User: The target is the SSCRP protein from Pezizomycotina, possibly a single domain of it: MKYLNILAPALGLMAGVSAIPLEERQAVQTVHLTFHAGPAEYSLALPADGSVHQTNHPDLAINIIDAPDYNAYPQCHFTTASGAVVTLASSISPEGNGQILVGPPTPIVSVSCEGMCVPTYGDCYGHDGQWIGPCCNGYCAADKCRPWKSPY

The starting design is a 67-residue minibinder: QKRIYRYYRVYLRHKKTGEEKVFFLGHINVGDYKLTEEQARWVLSQKIPDIENYDMEIEPEDEKEVQ

In silico complex, binder last:
Amino acid sequence: MKYLNILAPALGLMAGVSAIPLEERQAVQTVHLTFHAGPAEYSLALPADGSVHQTNHPDLAINIIDAPDYNAYPQCHFTTASGAVVTLASSISPEGNGQILVGPPTPIVSVSCEGMCVPTYGDCYGHDGQWIGPCCNGYCAADKCRPWKSPY
Amino acid sequence: QKRIYRYYRVYLRHKKTGEEKVFFLGHINVGDYKLTEEQARWVLSQKIPDIENYDMEIEPEDEKEVQ
Repeated sequence: MKYLNILAPALGLMAGVSAIPLEERQAVQTVHLTFHAGPAEYSLALPADGSVHQTNHPDLAINIIDAPDYNAYPQCHFTTASGAVVTLASSISPEGNGQILVGPPTPIVSVSCEGMCVPTYGDCYGHDGQWIGPCCNGYCAADKCRPWKSPY
Repeated sequence: QKRIYRYYRVYLRHKKTGEEKVFFLGHINVGDYKLTEEQARWVLSQKIPDIENYDMEIEPEDEKEVQ
């Protein structure tokens, strides 16, 4: 039962409702996503500023999206060509990175990402107990973002 | 047309061992579609090949309208 801590994708969703005021201007993060169609893949880099970016890969049916440096499951939004229902599931890759499972496999037309997240070992809570933000690639524990898988 | 992201918490409990897992699912849809157990099992089968050995409970969590 130690692995019930794999609940950590939910912490990213909880951070999506945070009301923490923006006390200083935050730099816009660059999101790196890798889209997998089985063994085939492509990558996209985009700013986390809400702008919409085209993938330009309409012939690849995507089943997995890897997001090693951004809280993509709740903070990115994806479109498909036909409006068919597509189910997403947050998951953790064997390498310990956040990922999104896609079913049925489908071409992804566009993506937008918005919002801050805290890099691994950054503070998710400040010293005065204020919420700072969700972790980009891990879970918040003892006021810091921890990697999904311990390196030790 | 507006896109609606619906978010769900999905609980799995192994029928034999009682092992528990939690996943967070969502989907893009238009209208009143709800996540079905068949859809959830399908997407999660990519990570859990023996998913038929798990009982599933789906809990609606949130909705977000996206442009």

How does it sit on the target?

Model: Its second strand pairs with a target strand, the backbones of F24, G26 and I28 hydrogen-bonding to target S90, L88 and V86. Its helix lays W42, V43, Q46 and K47 against the adjoining surface, while Y5 and Y7 on its first strand meet target H77 and Y73. None of these binders has been made or assayed, so structures and outcomes alike are predictions.

User: Taking that as the parent, is binding preserved, improved or reduced by V22F, F24Q and V43F together?

Model: Greatly reduced, by prediction, so the parent stays. Binder V22 makes no lasting contact and F24 pairs through its backbone, but V43 nestles among target T87, A89, L101, V102 and G103. Phenylalanine may overfill that site, though the mutant cannot be placed reliably and any of the substitutions could contribute.

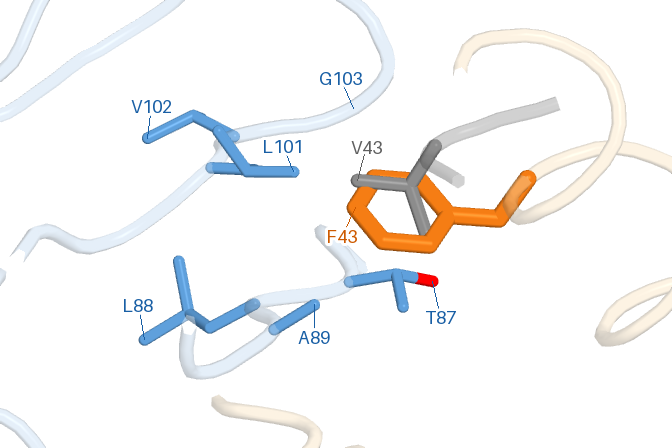
V43F is shown near target T87, A89 and L101, with the old side chain gray, the new one orange and target residues blue. Here and below, any dashes link polar atoms that lie close in one sampled model; only those that persist from model to model count as bonds in the text.

User: Were the binder to carry G26T, how would it fare?

Model: Likely far better, and this mutant becomes the parent. Threonine keeps glycine's backbone hydrogen bonds to target Y73 and L88 and adds packing against both, while the binder's F24 backbone gains a bond to target Y73. A beta-branched residue probably also steadies the pairing strand better than flexible glycine.

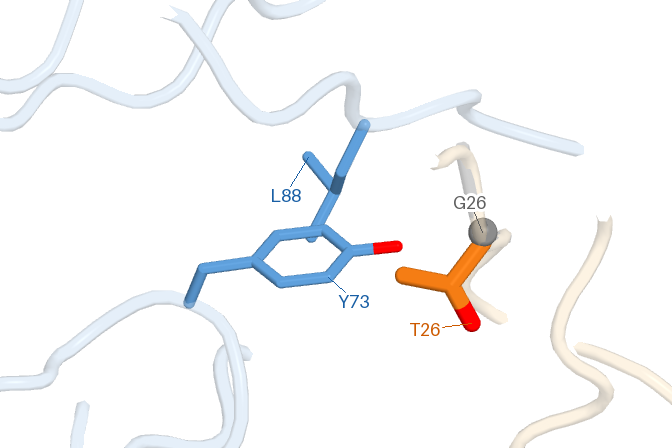
G26T is shown with target Y73 and L88.

User: Does the F24L mutant gain or lose affinity?

Model: It loses predicted affinity and is set aside. Either residue rests against target Y73 and makes backbone bonds to target Y73 and S90, so the contacts leave the loss unexplained.

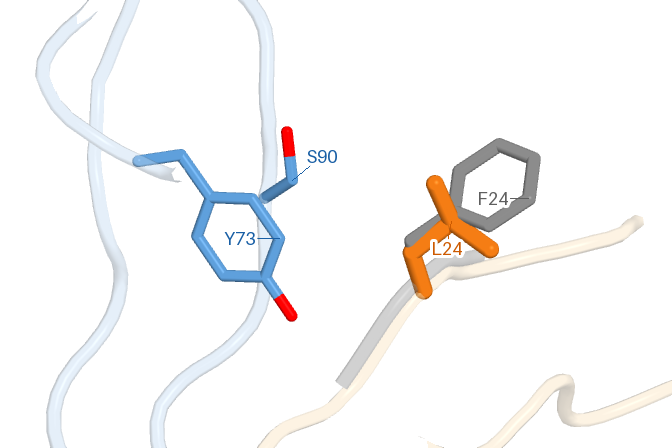
F24L is shown with target Y73 and S90.

User: Say what Y5A, H27R and N29Q do to the interaction.

Model: They are predicted to loosen it greatly, and the parent stands. There, Y5 lies against target H77 and bonds to the target F78 backbone, H27 touches target V85, and N29 hydrogen-bonds to target T80, S82 and A84. Losing a ring or lengthening a polar side chain could upset these fits, but no dependable model of the complex shows which matters.

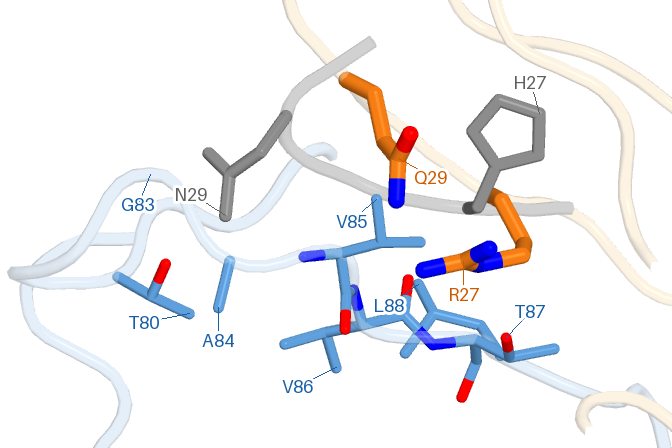
H27R and N29Q are laid onto the parent's pose near target T80, G83, A84 and V85.

User: Imagine a mutant differing from the parent only by Y5E and F24L. How would its affinity compare?

Model: Lower affinity is expected, so the parent is kept. Binder E5 hydrogen-bonds to target H77, replacing tyrosine's packing there and its bond to target F78. L24 retains phenylalanine's contacts. Since F24L alone is also unfavorable, the part played by Y5E is unclear.

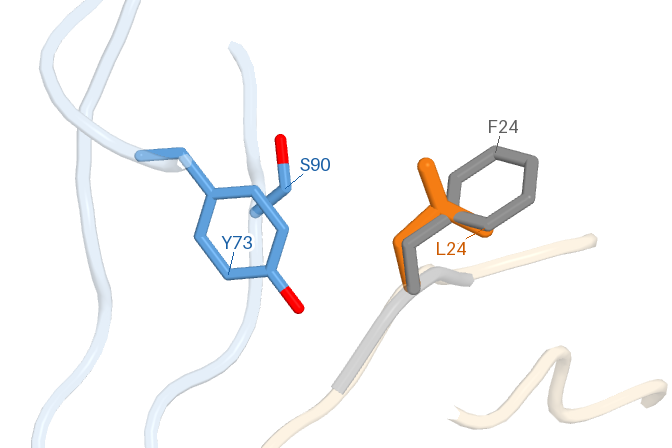
F24L appears beside target Y73 and S90.

User: Do I28F and N29S make a better binder?

Model: No, a far worse one by prediction, and neither is kept. Binder I28 fits against target F78, V86 and L88, while N29 bonds to the neighboring target loop. Phenylalanine may be too bulky or serine too short, but the mutant's placement is too uncertain to tell.

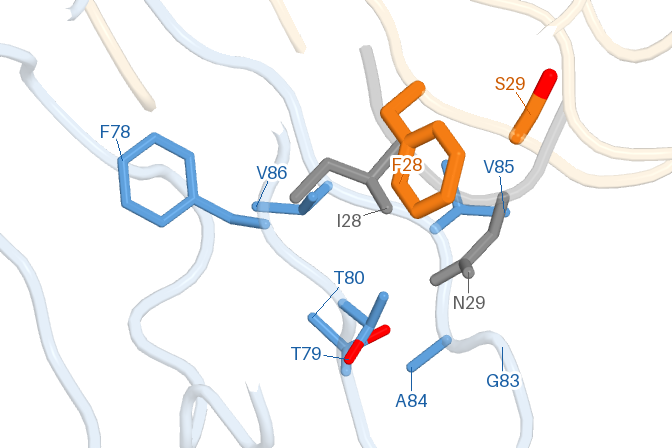
I28F and N29S are shown near target F78, T80, A84 and V86.

User: Is binding preserved, improved or reduced following H27F?

Model: Sharply reduced in the prediction, so H27 stays. Both rings lean on target V85, and the contacts offer no explanation. One possibility is that this strand position suits histidine's smaller, polar ring.

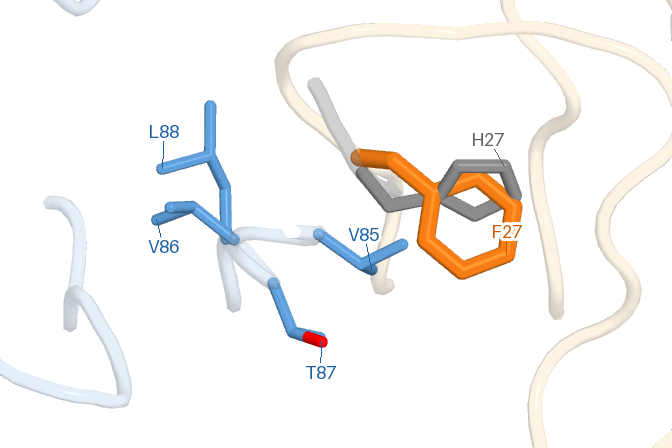
H27F is shown along target V85, V86, T87 and L88.

User: How would L25W fare against the parent?

Model: Likely far worse, so it is dropped. Binder L25 sits mid-strand against target T87 and A89, its backbone bonded to target Y73. The mutant has no convincing bound arrangement, perhaps because tryptophan's bulk holds the paired strands apart.

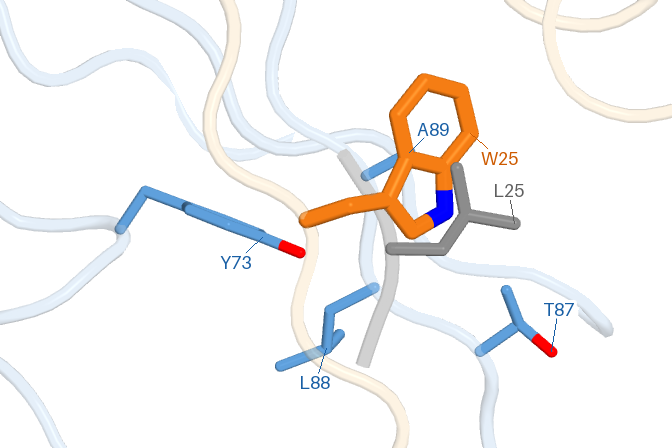
L25W is shown with target Y73, T87 and A89.

User: Does Q46N gain or lose affinity?

Model: It loses a great deal of computed affinity, and Q46 remains. Both amides hydrogen-bond to target N63 and the target V102 backbone. Asparagine also touches target L101, while binder Y7 loses contact with target Y73. Reaching the same partners with a shorter side chain may shift the binder unfavorably.

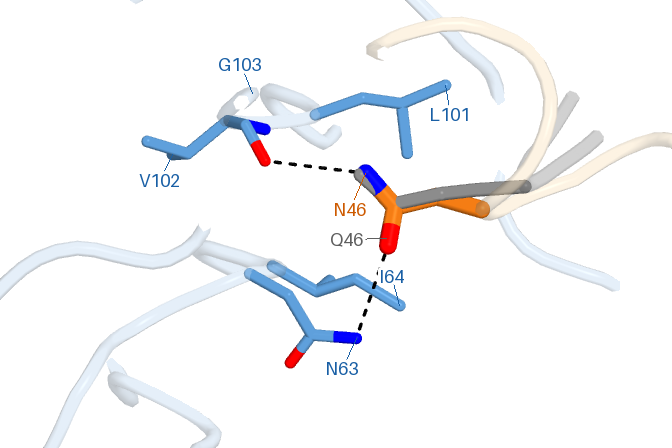
Q46N is shown with target N63, L101 and V102.

User: What does K47Y do to the interaction?

Model: It is expected to loosen it severely and is not kept. From the helix, K47 stretches across target L101 to bond with the target I92 backbone. A rigid ring probably cannot copy that flexible reach, though the mutant yields no trustworthy complex to inspect.

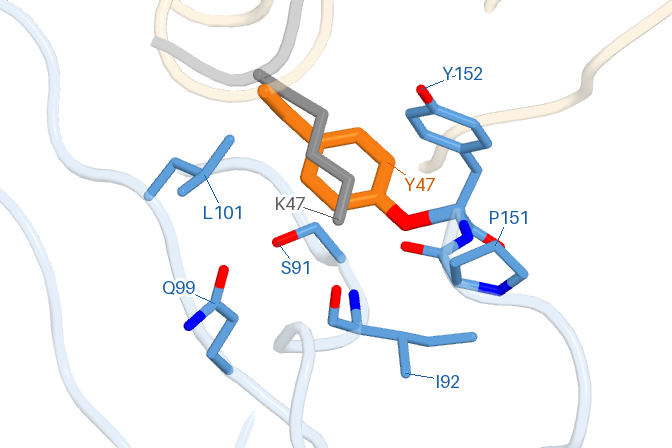
K47Y is shown near target S91, I92 and L101.

User: Suppose only L44V is changed. How would affinity compare?

Model: Predicted affinity is much lower, so L44 stays. Leucine only grazes target A89, and valine makes no lasting contact. Elsewhere, binder Y7, T26 and I28 lose their packing with target Y73, L88 and F78, respectively, although binder R3 and T26 gain hydrogen bonds. L44 may therefore act indirectly, setting the helix against the binder's own sheet.

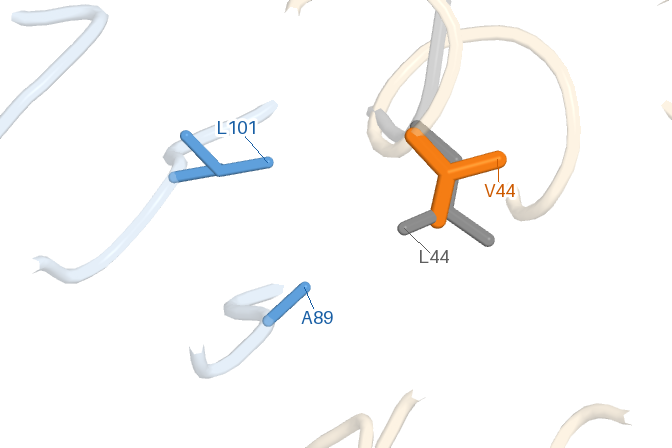
L44V is shown with target A89 and L101.

User: Do F23T and K47Y together make a better binder?

Model: No, a much worse one is predicted, leaving the parent unchanged. Binder F23 merely brushes target S90, whereas K47 engages target I92 and L101. As with K47Y alone, the mutant cannot be positioned with confidence, so F23T offers no evident rescue and its own effect is unknown.

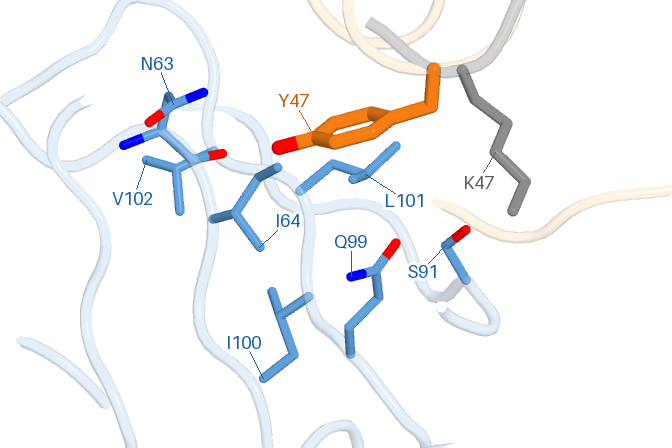
K47Y is laid onto the parent's pose near target S91, Q99 and L101.

User: Is binding preserved, improved or reduced with F24T and Q46W?

Model: Modelled binding is greatly reduced, and neither carries forward. Binder T24 retains the contacts with target Y73 and S90. W46 keeps the bond to target V102 but trades the one to target N63 for packing against target N63, L101 and P105. That may be a poor exchange at a polar site, although F24T could also be responsible.

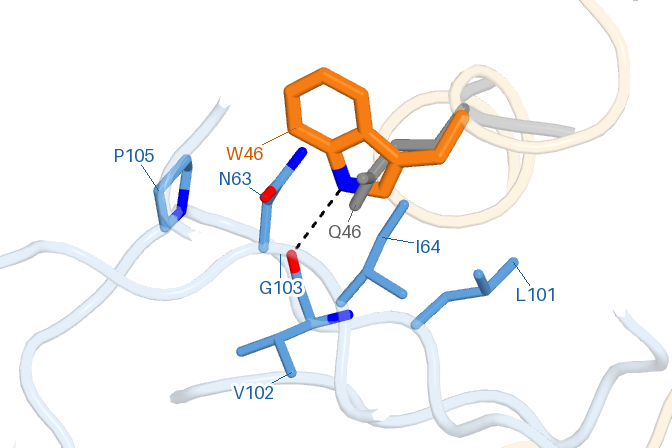
Q46W is shown with target N63, L101, V102 and P105.

User: Were the binder to carry I28Y, how would it fare?

Model: Likely far worse, so I28 is retained. Tyrosine still pairs with and touches target V86 but gives up target F78 and L88. Binder T26 gains a bond to target Y73 yet loses its packing with target L88, and binder N29 loses its bonds to target T80 and S82. The long, polar-tipped ring seems a poor fit for this hydrophobic patch.

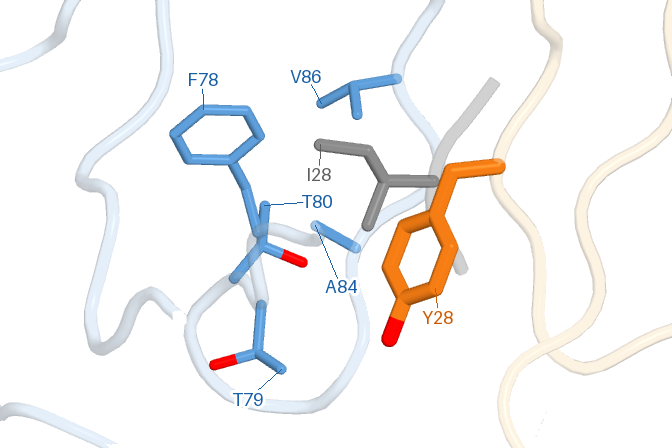
I28Y is shown near target F78, T80 and V86, with the parent laid onto the mutant's pose.

User: Does a mutant with T26L and Y33K gain or lose affinity?

Model: It gains predicted affinity and becomes the parent. Binder L26 keeps threonine's contacts with target Y73 and L88. In the binder's loop, Y33 rests on target V85, whereas K33 has no settled partner. Binder Y5, Y7 and I28 also lose some packing, so the contacts do not explain the gain, and this comparison cannot credit either substitution alone.

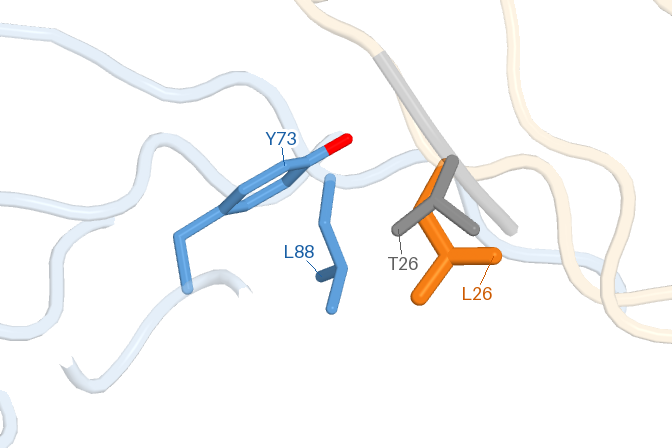
T26L is shown with target Y73 and L88.

User: Say what Y5E, F24L and L26T do to the interaction.

Model: They are predicted to tighten it, and all three are kept. Binder E5 hydrogen-bonds to target H77, which Y5 only skims in the parent. L24 preserves phenylalanine's contacts. T26 keeps the backbone bonds and exchanges leucine's packing for a side-chain hydrogen bond to target Y73. The new polar contacts may help, though their effects are not separated.

This mutant differs from the earlier, unfavorable Y5E and F24L mutant only by Y33K. That points to a benefit from K33 in this background, even without a steady contact to explain it.

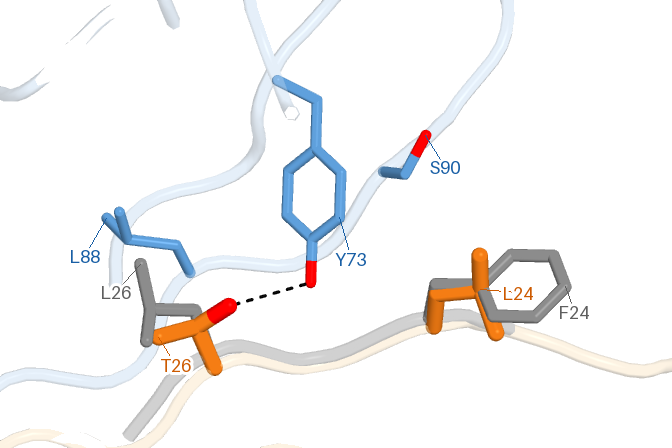
L26T and F24L are shown with target Y73, L88 and S90.

User: Which design comes out best overall?

Model: That last mutant, which carries Y5E, F24L, G26T and Y33K relative to the start and is predicted to bind far better than it: QKRIERYYRVYLRHKKTGEEKVFLLTHINVGDKKLTEEQARWVLSQKIPDIENYDMEIEPEDEKEVQ

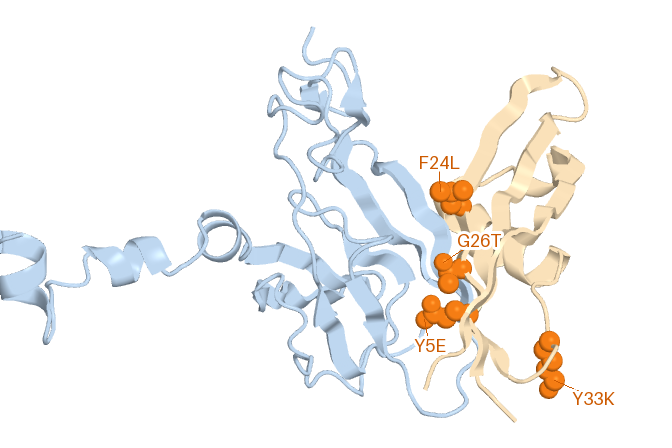
The whole final complex is shown with the target pale blue, the binder pale orange and side chains that differ from the start as orange spheres.

User: What does this target want from a binder?

Model: The predictions favor a strand whose positions 24, 26 and 28 pair with target S90, L88 and V86. Position 26 does better with threonine than glycine, and leucine is also accommodated. Aliphatic side chains suit L25, against target T87 and A89, and I28, against target V86, while histidine is preferred to phenylalanine at 27. The best design keeps N29 beside the target loop, though it is never varied alone.

On the helix, the favored set is a compact V43 against the target sheet, L44 as likely support, a full-length Q46 amide for target N63 and V102, and a flexible K47 reaching target I92. Lysine is favored over tyrosine at binder position 33, and E5 with L24 comes out ahead only alongside it.

The predictions argue against large aromatic replacements at binder positions 25, 28 and 47 and against shortening 44 or 46. Aromatics at 43 and 46 are suspect too, although they appear only in combination with other substitutions.